The target is the Asl1-like glycosyl hydrolase catalytic domain-containing protein from an unclassified Prasinovirus.

Target sequence: MKKGLVYGNDGTASTKVAAVNAAWHYNWNTTLPAGISVPYVPQIWGLKTLPMIQTNGLNSDVAGYDHVLLGYNEPDGAKQSNITVADAIAYWPTLEATGRRLGSPATAGNPTAANSWLSQFMALAKTNNYRVDFICVHWYAPPNAKSFLAEIDAIYAMYQLPIWITEFSPADWNATATTPAKFTSQDAINFMNTVIPALNSRDYVERYTWKTRTTEDVNLGFAALFNDDGSLTAVGETYAGL

Starting minibinder: GPPDPDKEENLQKQLNAPEVQFTKNLEKAVKTGDVAKVFEDFIKAQGPKGKKQLKNMLPIVLKYLKDLKGIDL

Folding the sequences together gives this model.
């Protein structure tokens, strides 16, 4: 199964992973939380967290861990891992040394844009004969299923590697505290019911995980999987059933 | 887009990890001349596993300090 869950709060992770019937999970970190039986995927968030490779012995197989390693989180974002392409390349051999399948850095920006951070990184990886085994994608936009699937197909066409969609959700980035999001939970459900079966049918899409925030989040709240008490929203029930 | 509390919470846990703190403390200690104390404090804080943990992470830490901070230990 391709469906996963990403989360930040380890204390609620086991209940949430089970509630949505996720087949894998990650948390931007290298440490597996207790009580989760499906495979954990470790990540090297950025250059400052490189020493975390040894925290759980990522140079060897680890019980409960999938044999993969996700690359840097949004290195093109100044408020994210914030890594130049040159520095990202300089440290890529440290990730290669784990022997794990390597997911590309997942960029905040469009990976198919001209001179994108990812296109520059992948060109230099090729020049240095460095291994990248799959492309990691983050996507946030209005809930347009055709546009979403076209963007995923275009990323595959450009990079010719398997794809993991490690964060995605419908979003209204124009919403504010005084101007509510213009989409509803039903819009998120309709989007999800269209795109998840389509992702499951694409052989080059290996894994995906919806990105959830609280129901009160101004930009993504309409697409939240969980209520504040941890119970599933209608969107969460839809995700669990797919 | 606006900050994600879940991502921020997880990042703070990672930045407080002993390995990350060791790297930060070692960078600072190069200026003070008390590098040995940073090693000793890490081993003491981590207990029986501390020497092995230090041995395993040190190549990564030293490469980071040399290449990105200009510190050659």
């Amino acid at each position: 199964m391709k469906k996963g869950l990403v989360y930040g709060n380890d204390g609620t992770a086991s209940t949430k992973v089970a509630a949505v019937n996720a087949a894998w999970h990650y948390n931007w970190n290298t440490t597996l939380p207790a009580g989760i039986s499906v495979p954990y995927v470790p990540q090297i968030w950025g250059l400052k967290t490189l020493p975390m490779i040894q925290t759980n012995g990522l140079n060897s197989d680890v019980a409960g861990y999938d044999h993969v390693l996700l690359g840097y989180n949004e290195p093109d974002g100044a408020k994210q891992s914030n890594i130049t392409v040159a520095d990202a390349i300089a440290y890529w051999p440290t990730l290669e040394a784990t022997g794990r399948r390597l997911g590309s850095p997942a960029t905040a920006g469009n990976p198919t844009a001209a001179n994108s951070w990812l296109s520059q990184f992948m060109a230099l990886a090729k020049t240095n004969n460095y291994r990248v085994d799959f492309i990691c994608v983050h996507w946030y936009a209005p809930p347009n299923a055709k546009s979403f699937l076209a963007e995923i197909d275009a990323i595959y066409a450009m990079y010719q590697l398997p794809i993991w969609i490690t964060e995605f959700s419908p979003a209204d980035w124009n919403a504010t505290a005084t101007t509510p999001a213009k989409f509803t939970s039903q819009d998120a459900i309709n989007f999800m019911n269209t795109v998840i079966p389509a992702l499951n049918s694409r052989d080059y899409v290996e894994r995906y995980t919806w990105k959830t925030r609280t129901t009160e989040d101004v930009n993504l709240g309409f697409a939240a999987l969980f209520n504040d008490d941890g119970s599933l929203t209608a969107v969460g029930e839809t995700y669990a059933g797919l | 887009g606006p900050p994600d509390p879940d991502k921020e919470e997880n990042l703070q846990k990672q930045l407080n990890a002993p390995e990350v703190q060791f790297t930060k403390n070692l960078e600072k200690a190069v200026k003070t001349g008390d590098v040995a104390k940073v090693f000793e404090d890490f081993i003491k804080a981590q207990g029986p596993k501390g020497k092995k943990q230090l041995k395993n992470m040190l190549p990564i830490v030293l490469k980071y300090l040399k290449d990105l901070k200009g510190i050659d230990l």

All structures and binding outcomes here are predictions from a modeled interface, not measurements.

The first mutant, P to Q at position 2 of the binder, is predicted to bind about as well as its parent, the starting design. Glutamine gives up this loop's packing against target W173 and N219 but keeps the backbone hydrogen bond to R213. The proline ring therefore seems dispensable, though the parent stays as it is.

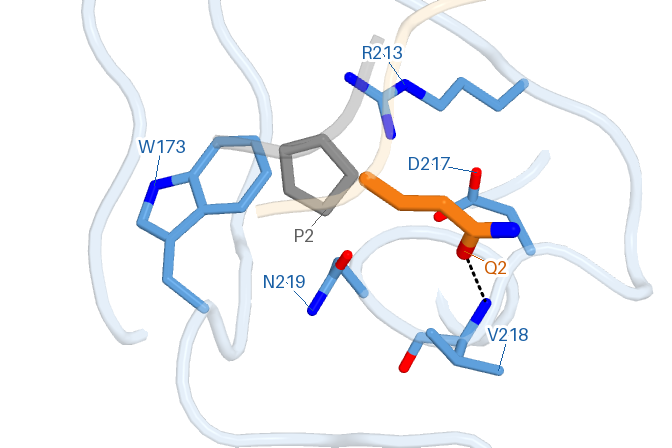
P to Q at position 2, with the old side chain gray, the new one orange, and target residues including W173, R213 and N219 blue. Only one of the repeated predictions is pictured each time, with dashes for its possible hydrogen bonds; the text goes by what most predictions agree on, which may be fewer bonds.

D to P at position 4 gives a much poorer predicted binder. The loop aspartate forms salt bridges with target K211 and R213, whereas the mutant cannot be placed reliably. Proline removes the charge and restricts the backbone, and either could be responsible.

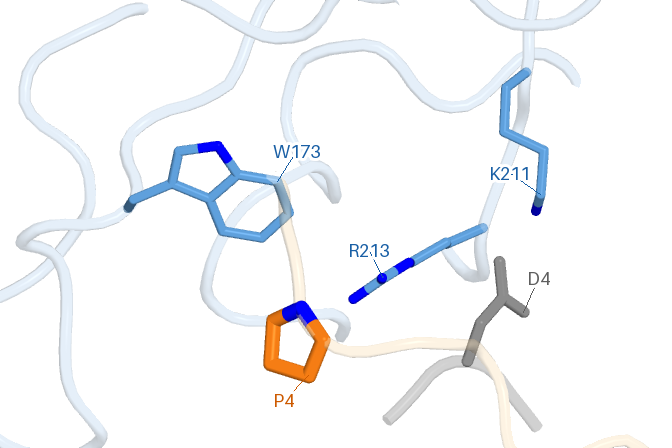
D to P at position 4, overlaid on the parent's pose beside target W173, K211 and R213.

Q to A at position 14, in helix 1, is predicted to destabilize the complex. Glutamine hydrogen-bonds to the backbone of target W28 and rests against N29 and T49, while alanine touches only M52. New polar contacts from binder D6 and N10 apparently do not compensate.

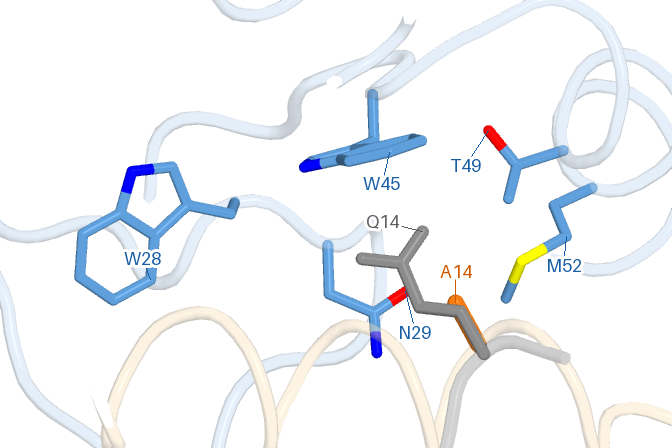
Q to A at position 14, with target W28, N29, T49 and M52.

With K to A at position 7, the design is expected to be a far weaker binder. This helix 1 lysine lies against target W28 and K211 and pairs its charge with E74 and E167. The mutant has no dependable pose, but a methyl group is presumably too short to replace those interactions.

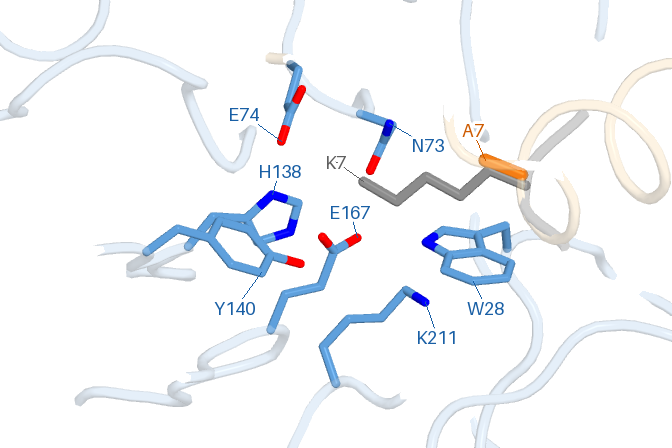
K to A at position 7, among target W28, E74, E167 and K211.

I to L at position 60, in helix 4, leaves predicted binding essentially unchanged and is not kept. Both isomers contact target L50 and T94, although leucine loses P51. This patch appears to tolerate a modest change in hydrophobic shape.

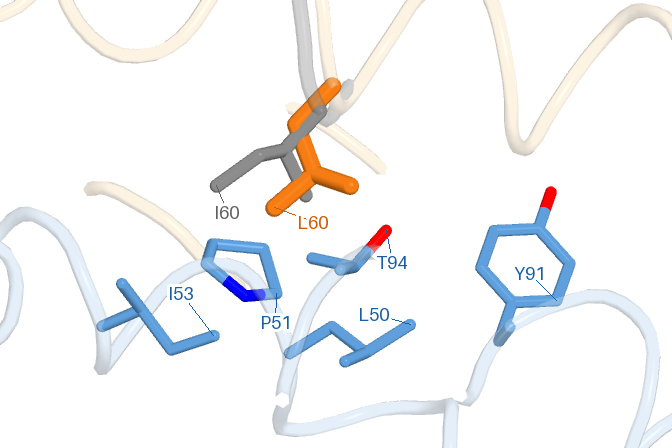
I to L at position 60, near target L50, P51 and T94.

E to D at position 19 is predicted to bind much worse. From helix 2, glutamate leans on target P51 and hydrogen-bonds to T55; the mutant's placement is uncertain. Since aspartate has the same charge but is a methylene shorter, reach may be what matters, along with aspartate's lower preference for helices.

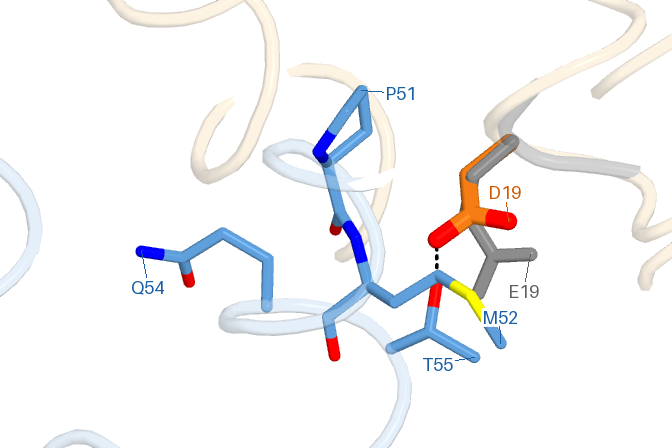
E to D at position 19, alongside target P51, M52, Q54 and T55.

K to M at position 7 yields a better predicted binder, which becomes the parent. Methionine surrenders the salt bridges to target E74 and E167, keeps W28 and adds W45. Nearby, binder D4, P5 and D6 gain packing contacts. A flexible, nonpolar chain plausibly suits these tryptophans while avoiding the cost of stripping water from a charge.

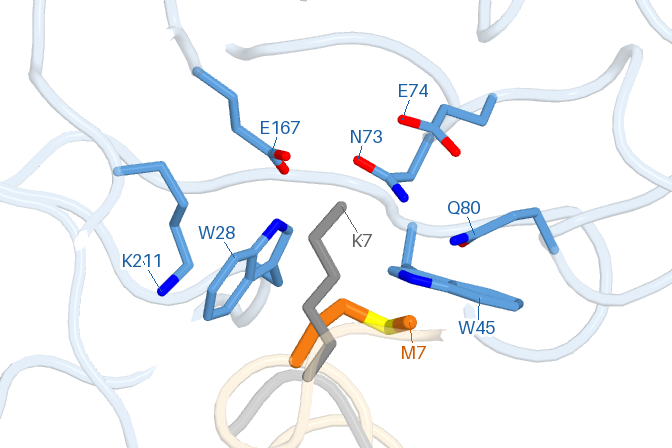
K to M at position 7, with target W28, W45, E74 and E167.

M to F at position 7 is predicted to destabilize the complex greatly, so methionine stays. Phenylalanine still meets target W28 and W45, but binder P2, D4 and P5 lose packing against target W173, K211 and R213, respectively. The rigid ring may displace the N-terminal loop, suggesting that shape matters here as well as hydrophobicity.

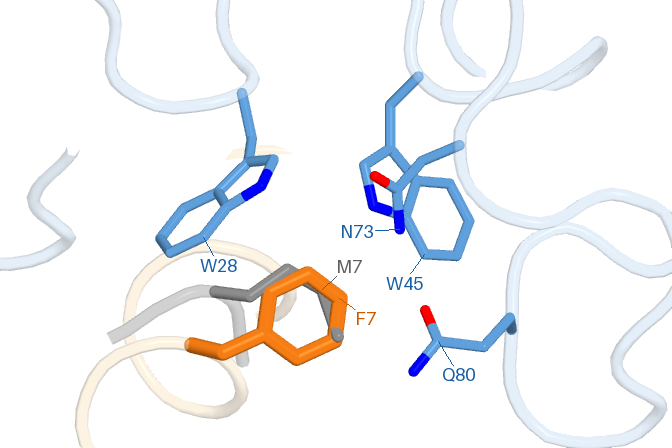
M to F at position 7, beside target W28 and W45.

L to K at position 68 is expected to make a much stronger binder and is carried forward. In helix 4, leucine's contacts with target L47 and Y91 give way to a salt bridge with D87, and binder N56 gains a hydrogen bond to target Q54. Pairing with the acid seems more valuable here than nonpolar packing, the reverse of the trade at position 7.

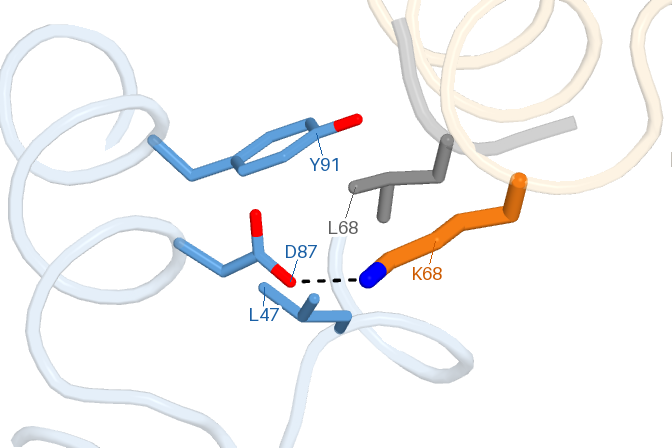
L to K at position 68, with target L47, D87 and Y91.

P to E at position 3 is predicted to bind no better or worse, and proline remains. Proline only grazes target Q80 and R213, and glutamate only R213. Binder G1 gains backbone hydrogen bonds to target E74, Q80 and E167 while binder D4 and P5 lose contacts, so the changes may cancel.

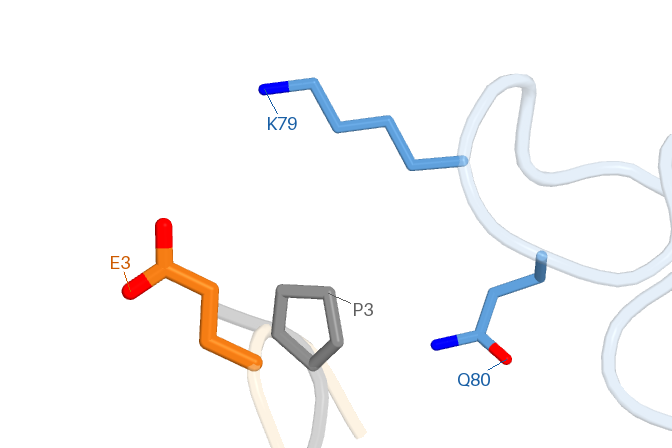
P to E at position 3, near target K79 and Q80.

N to S at position 10 is predicted to stabilize the complex, and this mutant becomes the parent. Asparagine hydrogen-bonds to the backbone of target Y7 and touches N27; serine bonds to the N27 backbone and sits against W28. Binder E9 now reaches target G8, and binder K13 pairs with target D10. The smaller side chain may seat helix 1 better, even though binder D4 loses its salt bridge to target R213 and approaches the like-charged E167.

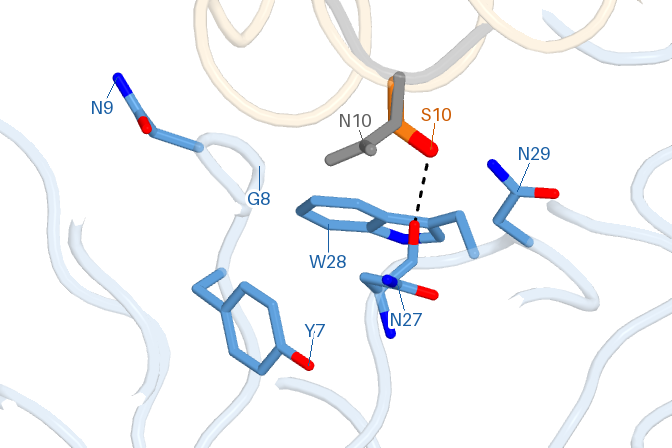
N to S at position 10, with target Y7, G8, N27 and W28.

Y to D at position 64 produces a far poorer predicted binder. The helix 4 tyrosine covers target L47, whereas aspartate contacts Y91 and hydrogen-bonds to it. Binder Q53 also loses its hold on target Q54. A new hydrogen bond probably cannot repay the loss of a large, mostly nonpolar surface.

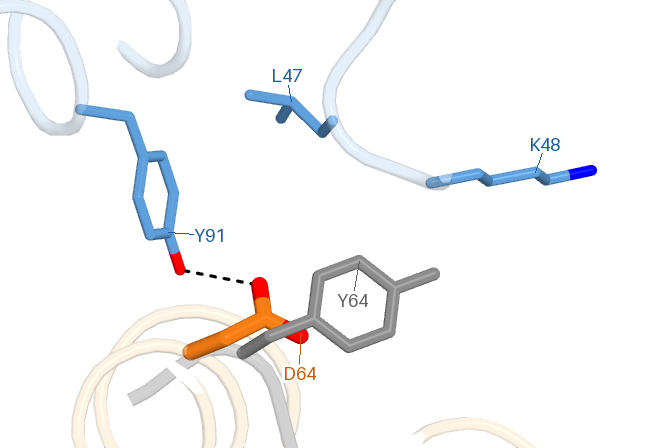
Y to D at position 64, beside target L47, K48 and Y91.

Y to F at position 64 is expected to bind about as strongly as the parent, which keeps its tyrosine. Phenylalanine preserves the contact with target L47 and adds K48. Read together with the aspartate mutant, this suggests that the ring does the work and the hydroxyl contributes little.

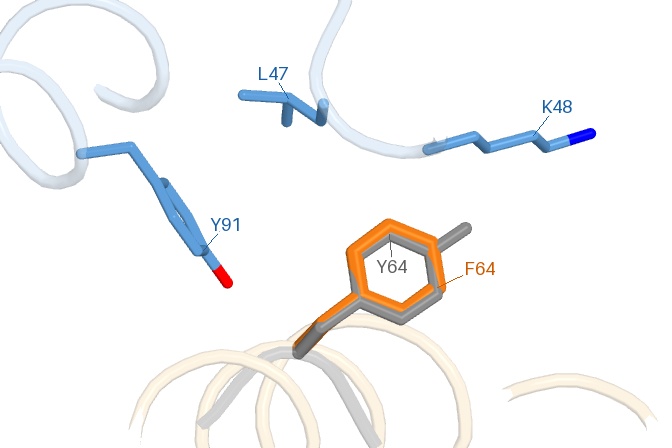
Y to F at position 64, beside target L47, K48 and Y91.

V to E at position 20 is predicted to bind far worse. Valine, in helix 2, nestles against target T49 and M52, but glutamate merely brushes K48. Binder Q53 and N56 also lose hydrogen bonds to target Q54. A carboxylate is likely a poor match for a spot that accommodates a compact hydrophobic group.

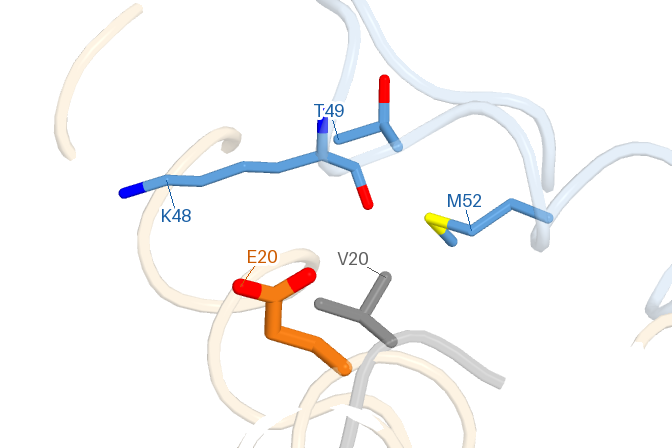
V to E at position 20, with target K48, T49 and M52.

D to Y at position 4 is expected to give a much weaker binder. Tyrosine packs against target W28, K211 and R213 and replaces the repulsion from E167 with a hydrogen bond, so its own new contacts do not explain the result. However, the K211 salt bridge disappears, as do distant hydrogen bonds to target Q54. Taken with the proline mutant, this points to a preference for a small, acidic residue.

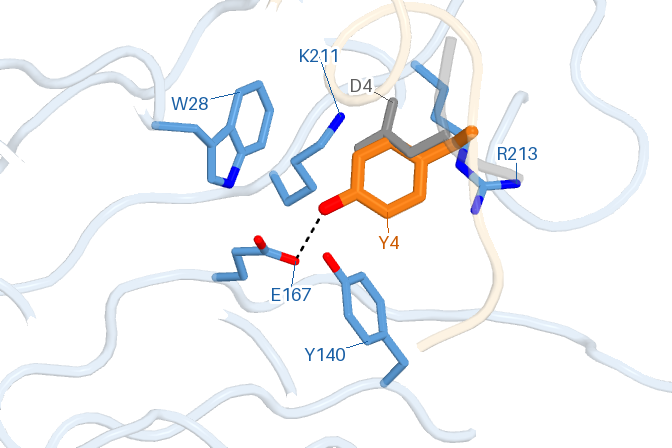
D to Y at position 4, among target W28, E167, K211 and R213.

M to T at position 57 is predicted neither to stabilize nor to destabilize the complex appreciably, and is not adopted. Methionine touches target P51 and Q54, while the shorter threonine reaches only Q54. Binder I60, a turn along helix 4, picks up P51, which may offset the loss.

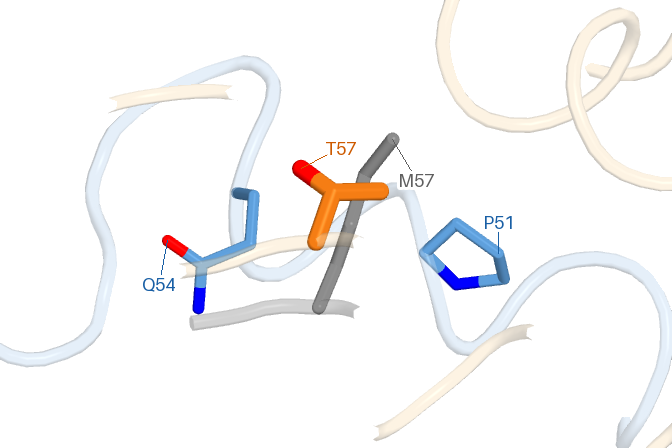
M to T at position 57, near target P51 and Q54.

The best design overall combines K to M at position 7, N to S at position 10 and L to K at position 68. It is a far better predicted binder than the start, with a confidently modeled interface.

Final sequence: GPPDPDMEESLQKQLNAPEVQFTKNLEKAVKTGDVAKVFEDFIKAQGPKGKKQLKNMLPIVLKYLKDKKGIDL

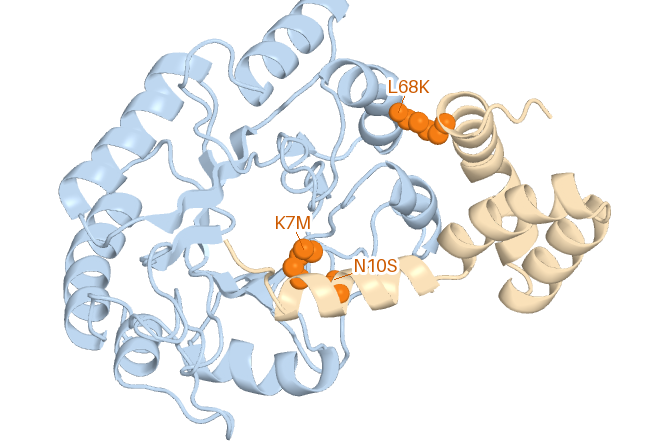
The final complex, with the target pale blue, the binder pale orange and the substituted side chains as orange spheres.

Around target W28 and W45, the predictions favor a long, flexible, nonpolar side chain at binder position 7, with serine at 10 and glutamine at 14 hydrogen-bonding to the target backbone. In the preceding loop they favor aspartate at 4, facing target K211. Helix 2 does best with glutamate at 19 reaching target T55 and a compact hydrophobic residue at 20 against T49 and M52. In helix 4, the preference is for an aromatic ring at 64 over target L47 and a positive charge at 68 opposite D87.

Binder positions 2, 3, 57 and 60 tolerate the substitutions tried. The predictions argue against alanine or a bulky ring at 7, shorter side chains at 14 or 19, proline or tyrosine at 4, and acidic residues at the hydrophobic contacts made by 20 and 64.